# A nanobody against the FMN reductase NtaB

Our target was the FMN reductase (NADH) NtaB from Alphaproteobacteria, possibly just one domain of it: MSEQAQIFDPAEADPRSFRDALGKFATGVTVITCMTPTGPIGITANSFASLSLTPPLVLWSPAKRSSRYPFYVAADYFAIHVLGAGQAALSSGFARSGDAFGAIDWRESAHRTPLIEGCLSRFECRNIAQHDGGDHTVVIGQVIEVETRDGAPLIFSAGQFGTFDG

We started from this nanobody, numbered sequentially along the chain: EVQLVESGGGLVQAGGSLRLSCVASGITISDHALAWYRQPPGNERDWVATIKNENKLYADSVKGRFTVSRDNAKNTLYLQMNSLEPEDTATYYCWDFRSMIWGQGTLVTVSS

The predicted pose of the binder on its target:
Amino acid sequence: MSEQAQIFDPAEADPRSFRDALGKFATGVTVITCMTPTGPIGITANSFASLSLTPPLVLWSPAKRSSRYPFYVAADYFAIHVLGAGQAALSSGFARSGDAFGAIDWRESAHRTPLIEGCLSRFECRNIAQHDGGDHTVVIGQVIEVETRDGAPLIFSAGQFGTFDG
Amino acid sequence: EVQLVESGGGLVQAGGSLRLSCVASGITISDHALAWYRQPPGNERDWVATIKNENKLYADSVKGRFTVSRDNAKNTLYLQMNSLEPEDTATYYCWDFRSMIWGQGTLVTVSS
């Protein structure tokens, strides 16, 4: 007996079992930035998804328990940065601390959104809606500016970073 | 000409209550996200509460004791502070996320 599917009720099982099952879905990696009263912050996230082309909408889901959560819900503008394969250090920096801007190239947009240079794609967004998602909030952004370039994405799957070689 | 002006601070005994006000001028704040911060003596500013539309968010240290609200007709943000503790002693500032300006602050001192 070597290959058996696991079937479980996520409400009654070990929470790690549900997280592991979710991790089978490979994602890109993003860093999401906004301005706060004490300076720029960023947060590493893999909950980014497209939502609409007309109007141009995206979403992501900050965790309510994060110390950074209140700023992302309240900010009028934020930016989503899709990370390239060579940017794992950037991902790790913002996973650990909201203030990892000291050693990176960044600038403010016309709306004072912190913009990180050199990412695979960057979406500056107006924060237009917030919806309850249990222990997260779904934040919807209307994209007002895109920067994009060629390159391979940083990939996250099953708790590990990788890359895509097409 | 765009200003946020806090008031209502003062000396209060532990267990007491106080209501802070932040009046905006030069802008209309009715659809803005607004926040209260506080700076304890010798420390950095800490987030206290945020209001955006009907959503109210609180730091863990003040949940159940503090209530943020606003009166759009008076262009004013409020912080109702109940069950005050000495650790609540700080200068309290309001912040407008859209204009990105601070008020001047109002001092709250909680004595034991």
């Amino acid at each position: 007996m070597s290959e058996q599917a696991q079937i479980f009720d996520p409400a009654e099982a070990d929470p790690r079992s549900f997280r592991d099952a979710l991790g089978k879905f490979a994602t890109g990696v993003t860093v999401i930035t906004c301005m706060t009263p004490t300076g720029p912050i960023g947060i590493t996230a893999n909950s980014f998804a497209s939502l609409s082309l007309t109007p141009p909408l995206v979403l992501w889901s900050p965790a309510k328990r994060s110390s950074r959560y209140p700023f992302y819900v309240a900010a009028d503008y934020f930016a989503i940065h899709v990370l390239g394969a060579g940017q794992a250090a950037l991902s790790s920096g913002f996973a650990r601390s909201g203030d990892a801007f000291g050693a990176i190239d960044w600038r403010e947009s016309a709306h004072r959104t912190p913009l990180i240079e050199g990412c695979l794609s960057r979406f500056e967004c107006r924060n237009i809606a917030q919806h309850d998602g249990g222990d997260h909030t779904v934040v919807i952004g209307q994209v007002i500016e895109v920067e994009t370039r060629d390159g391979a994405p940083l990939i996250f799957s099953a708790g590990q970073f990788g890359t895509f070689d097409g | 000409e765009v200003q946020l002006v806090e008031s209502g601070g003062g000396l209060v005994q532990a267990g007491g209550s106080l209501r802070l006000s932040c009046v905006a001028s030069g802008i209309t704040i009715s659809d803005h996200a607004l926040a209260w911060y506080r700076q304890p003596p010798g420390n950095e500013r800490d987030w206290v509460a945020t209001i955006k539309n009907e959503n109210k968010l609180y730091a863990d240290s003040v949940k159940g004791r503090f209530t943020v609200s606003r009166d759009n007709a008076k262009n004013t943000l409020y912080l109702q502070m109940n069950s005050l503790e000495p650790e609540d002693t700080a200068t309290y500032y309001c912040w407008d996320f859209r204009s990105m300006i601070w008020g001047q602050g109002t001092l709250v001192t909680v004595s034991s």

Every structure here was computed, and every effect on binding was judged from those predictions rather than measured.

## The CDR2 and CDR3 loops

The first candidate combined K52E in the nanobody's CDR2 with F97L in its CDR3. Our reference, the best design so far, was the starting sequence, and it had no reliable docking position from which to read contacts. The candidate ranked worse. It did not dock convincingly either, so we could not tell whether the reversed charge or the lost ring was responsible.

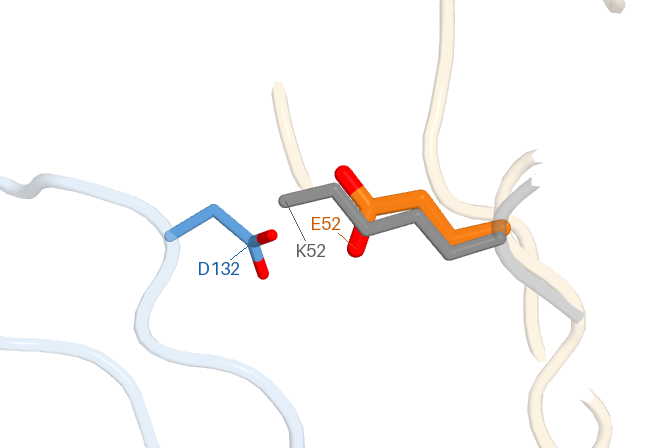
K52E near the target's D132, with the old binder laid onto the new pose and, as in all close-ups, the old side chain gray, the new one orange and target residues blue. Only one of the repeated predictions is pictured each time, with dashes for its possible hydrogen bonds; a bond that most other predictions lack is treated as absent in the text.

Next came F97M alone, which exchanged the ring for a flexible hydrophobic chain. This was predicted to impair binding. The nanobody's placement remained uncertain, leaving no contacts to explain why.

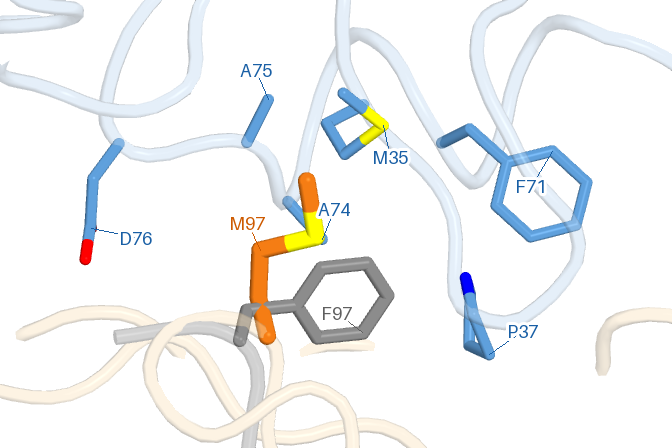
F97M, with the target's M35, P37, F71, A74, A75 and D76.

Then K52G removed the lysine side chain while F97W enlarged the ring, again at positions with no established partners. The pair ranked worse, and the model still offered no trustworthy interface.

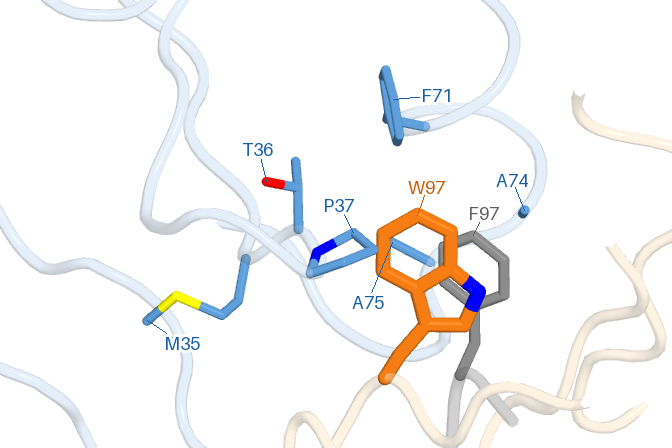
F97W in the K52G/F97W candidate, with the target's M35, T36, P37, F71, A74 and A75.

What about F97W with K52 left in place? That candidate ranked far better and became the reference. We now had a credible complex, in which W97 lay against the target's T36, P37, F71, A74 and A75. The broad indole probably helped settle the nanobody by spanning this largely nonpolar patch between a loop and a helix. And since the previous candidate differed only by K52G, we learned that glycine was a costly substitute for that lysine.

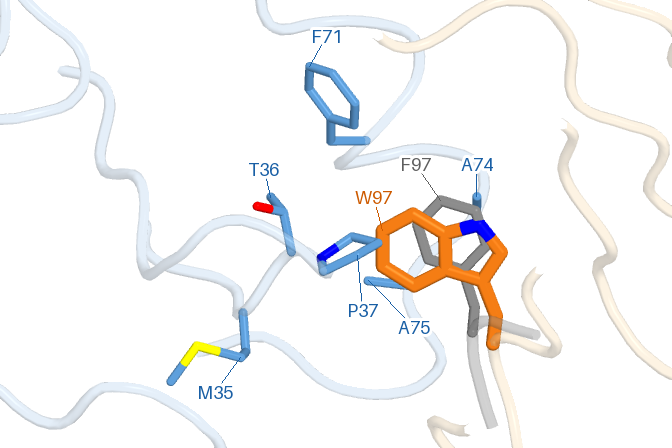
F97W, with the target's M35, T36, P37, F71, A74 and A75.

## Around the target's M35, P70 and D76

Further along CDR3, M100 rested on the target's M35 and R112. Changing it to tyrosine, M100Y, was predicted to impair binding severely. The tyrosine kept R112 but lost M35, while the nanobody's K52 picked up the target's Q130. One reading was that a ring tipped with a polar hydroxyl could not sit comfortably beside the greasy methionine.

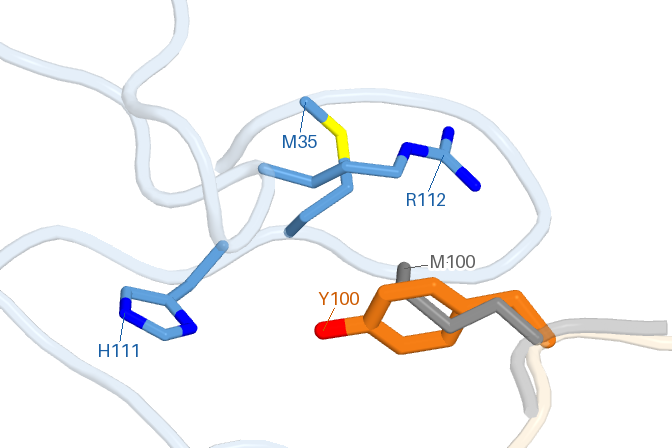
M100Y, with the target's M35, H111 and R112.

The following candidate paired L57I with S99G. In CDR2, L57 touched the target's helical residues Y69 and P70, whereas S99 in CDR3 had no lasting partner. Together the mutations ranked worse. Isoleucine kept the leucine's contacts and added the target's V73, glycine stayed unengaged, and K52 again reached Q130. Those contacts did not explain the decline. Branching close to the backbone at 57 or a looser CDR3 might each have contributed.

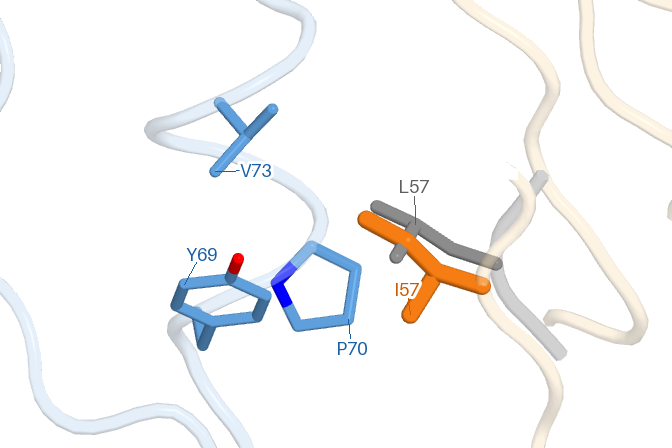
L57I, with the target's Y69, P70 and V73.

L57F and R98Y put aromatic rings in place of that same leucine on Y69 and P70 and of a CDR3 arginine that formed a salt bridge with the target's D76. This candidate ranked far worse, and its docking became unreliable. Tyrosine could not replace the positive charge, and phenylalanine may have crowded the helix, but we could not separate the two effects.

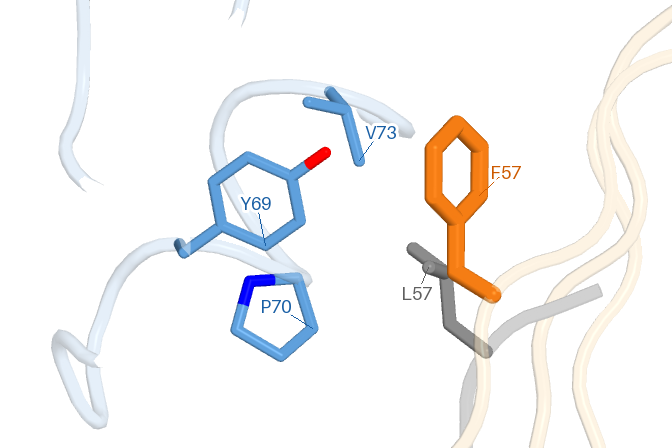
L57F, with the target's Y69, P70 and V73.

With R98K and M100N, the partner of the target's D76 stayed positive, and the residue lying on M35 and R112 became small and polar. Predicted binding was greatly impaired, with no dependable complex left to inspect. Lysine may have been a poor stand-in for arginine's forked, hydrogen-bonding tip, or asparagine may have given up needed hydrophobic contact.

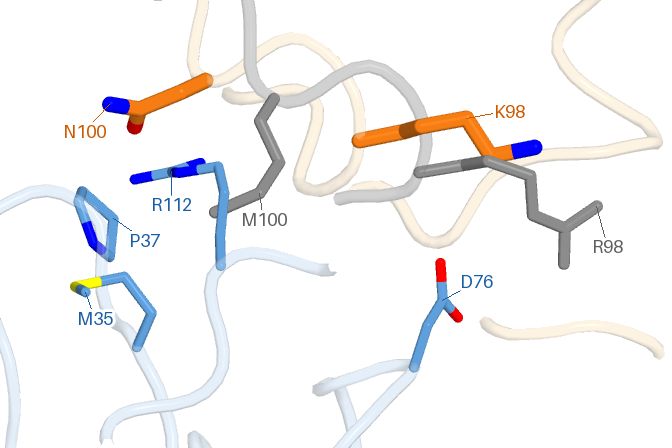
R98K and M100N, with the target's M35, P37, D76 and R112.

## The target's helix and the P37 loop

In CDR1, A33 sat against the target's A74, and in CDR3, W95 leaned on the target's P37. The candidate carrying A33V and W95F enlarged the first and shrank the second. It ranked far worse and lost its well-defined placement. Alanine against alanine suggested a close approach with little room for valine, though the change at 95 could also have mattered.

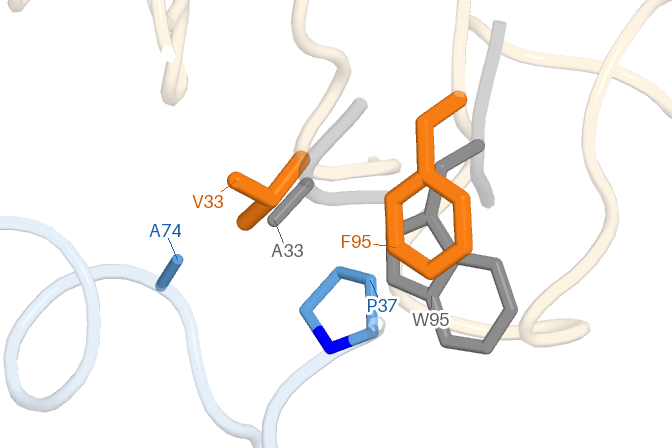
A33V and W95F, with the target's P37 and A74.

We came back to the leucine on the target's Y69 and P70 with the single mutation L57M. It was predicted to improve binding greatly, and this candidate, carrying F97W and L57M, became the reference. Methionine held on to Y69 and P70 and extended to V73. Isoleucine had touched those same residues, so the gain probably lay in the quality of the fit, with a flexible, unbranched chain molding itself to the helix.

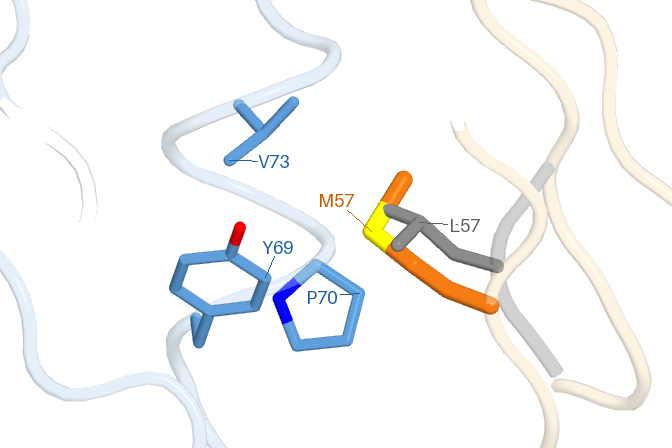
L57M, with the target's Y69, P70 and V73.

W95V then replaced the tryptophan on the target's P37 with a much smaller side chain. The ranking hardly moved, and the reference stayed. Valine still touched P37, so the big ring seemed dispensable. Around it, the nanobody's K52 shifted its packing from V73 to A74, S99 gained a backbone hydrogen bond to R112, M100 reached T36, and R98 lost some packing against D76. These gains and losses may simply have balanced.

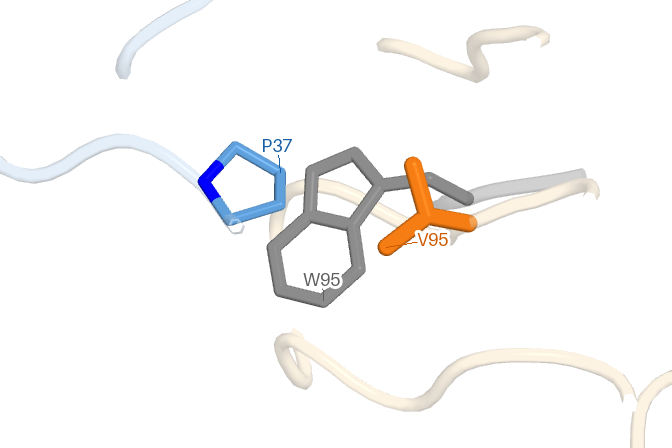
W95V, with the target's P37.

A33I, on its own, put a branched chain where the alanine met the target's A74. This ranked far worse, and no convincing binding position survived. Here the damage belonged to position 33 alone, which supported the idea that the space against the helix was too tight for a bulky side chain.

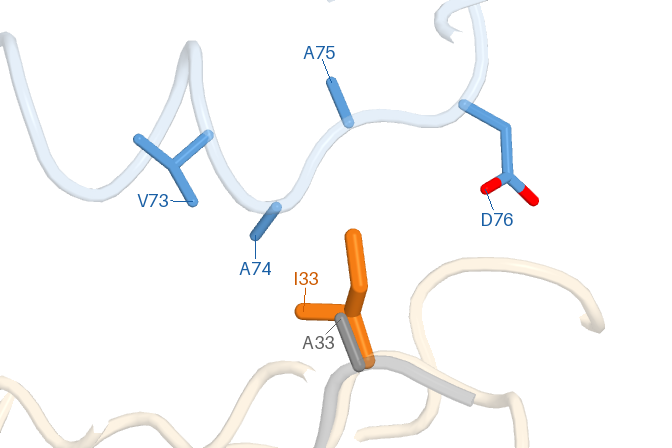
A33I laid onto the earlier design's pose, with the target's V73, A74, A75 and D76.

Back at the methionine lying on the target's M35 and R112, the next mutation was M100F. Predicted binding was essentially unchanged, and we kept the reference. Phenylalanine preserved both contacts, so a ring could fit here. That pointed to the hydroxyl as tyrosine's likely problem, although tyrosine had been tried before L57M was in place.

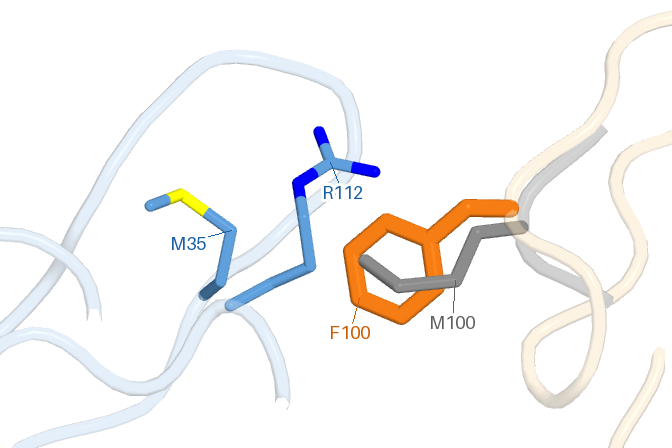
M100F, with the target's M35 and R112.

T50Y and K52Y brought two tyrosines into CDR2. T50 had only grazed the target's A74, while K52 packed against V73 and hydrogen-bonded to its backbone. The result ranked far worse, and the model could no longer place the nanobody with confidence. Crowding against the helix and loss of the lysine's hydrogen bond were both plausible causes.

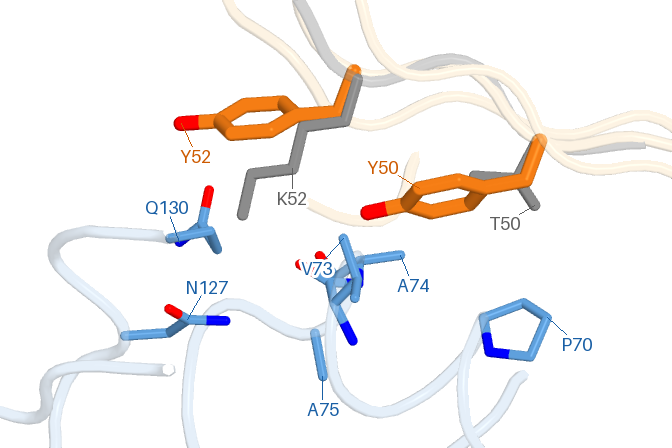
T50Y and K52Y laid onto the earlier design's pose, with the target's P70, V73, A74, A75, N127 and Q130.

Now consider W95V and M100F together, replacing the tryptophan on the target's P37 and the methionine on M35 and R112. Although neither had mattered much alone, the combination ranked better, and both mutations passed into the new reference. V95 kept P37, and F100 spread across M35, T36, P37 and R112. The nanobody's framework residue W102 gained T38 and its K52 gained A74, while R98 lost some packing on D76 but kept the salt bridge. Trimming position 95 may have made room for the phenylalanine to settle onto the target's loop.

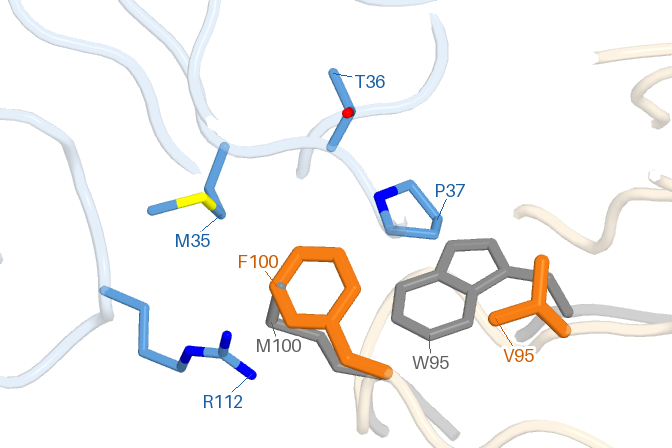
W95V and M100F, with the target's M35, T36, P37 and R112.

In this setting, W97F restored the original phenylalanine where tryptophan covered the target's T36, P37, F71, A74 and A75. The candidate ranked about level with the reference, which kept W97. The smaller ring held P37, F71 and A74 but let go of T36 and A75. Tryptophan's early advantage thus seemed to depend on context, perhaps fading once the other mutations helped hold the nanobody in place.

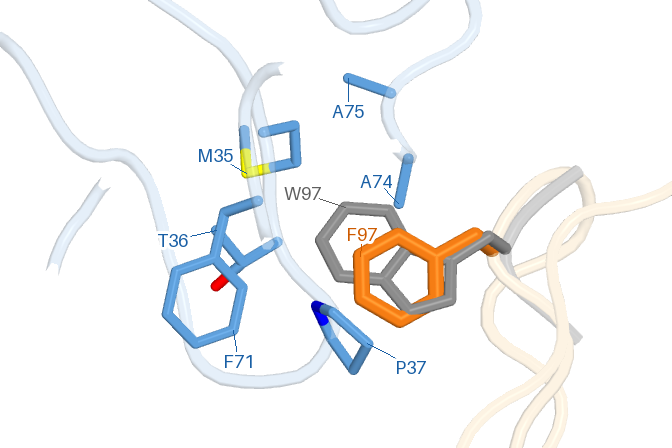
W97F, with the target's M35, T36, P37, F71, A74 and A75.

## CDR2 along the helix

K52F replaced the lysine that hydrogen-bonded to the backbone of the target's V73 and packed on A74. The prediction was for impaired binding. Phenylalanine touched V73, A74 and Q130 but could not form that hydrogen bond, and the nanobody's W97 traded T36 and A75 for P70. Nonpolar contact apparently did not make up for the lost polar anchor and the shift around W97.

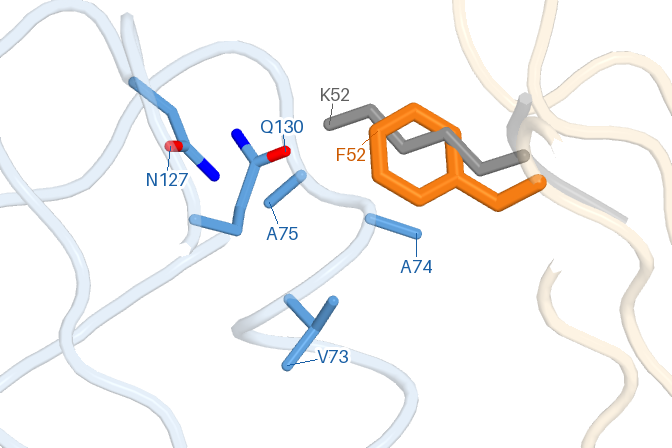
K52F, with the target's V73, A74, A75, N127 and Q130.

M57V shortened the side chain that stretched over the target's Y69, P70 and V73. It ranked worse, and M57 stayed. Valine reached only P70, so it was probably too short to cover this face of the helix.

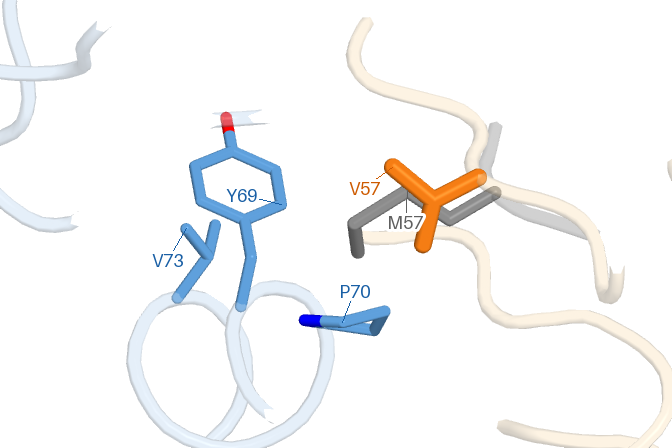
M57V, with the target's Y69, P70 and V73.

## The whole interface

The best design carried L57M, W95V, F97W and M100F. It ranked far better than the start and had a confidently predicted interface.

Here is its sequence: EVQLVESGGGLVQAGGSLRLSCVASGITISDHALAWYRQPPGNERDWVATIKNENKMYADSVKGRFTVSRDNAKNTLYLQMNSLEPEDTATYYCVDWRSFIWGQGTLVTVSS

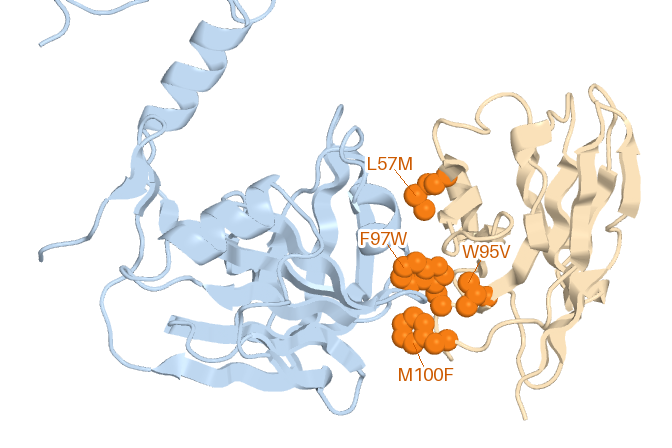
The final complex, with the target pale blue, the binder pale orange and the side chains that differ from the start as orange spheres.

So what did this target want from a binder? The predictions favored hydrophobic cover over the Y69–A74 helix and the M35–T38 stretch. That meant an aromatic residue at nanobody position 97 to bridge them, a long, flexible methionine at 57 along the helix, and phenylalanine at 100 paired with a small valine at 95 beside the target's P37. The nanobody's unmutated framework completed the cover, with W47 on P70 and F71, and Y37 and W102 on the target's P37 and T38.

The favored design also kept the nanobody's K52 hydrogen-bonded to the V73 backbone, R98 paired with D76, and a small A33 against A74, although R98 was only ever changed alongside another residue. The predictions argued against bulk at 33, a short branched chain at 57, a polar side chain at 100, and giving up the lysine at 52.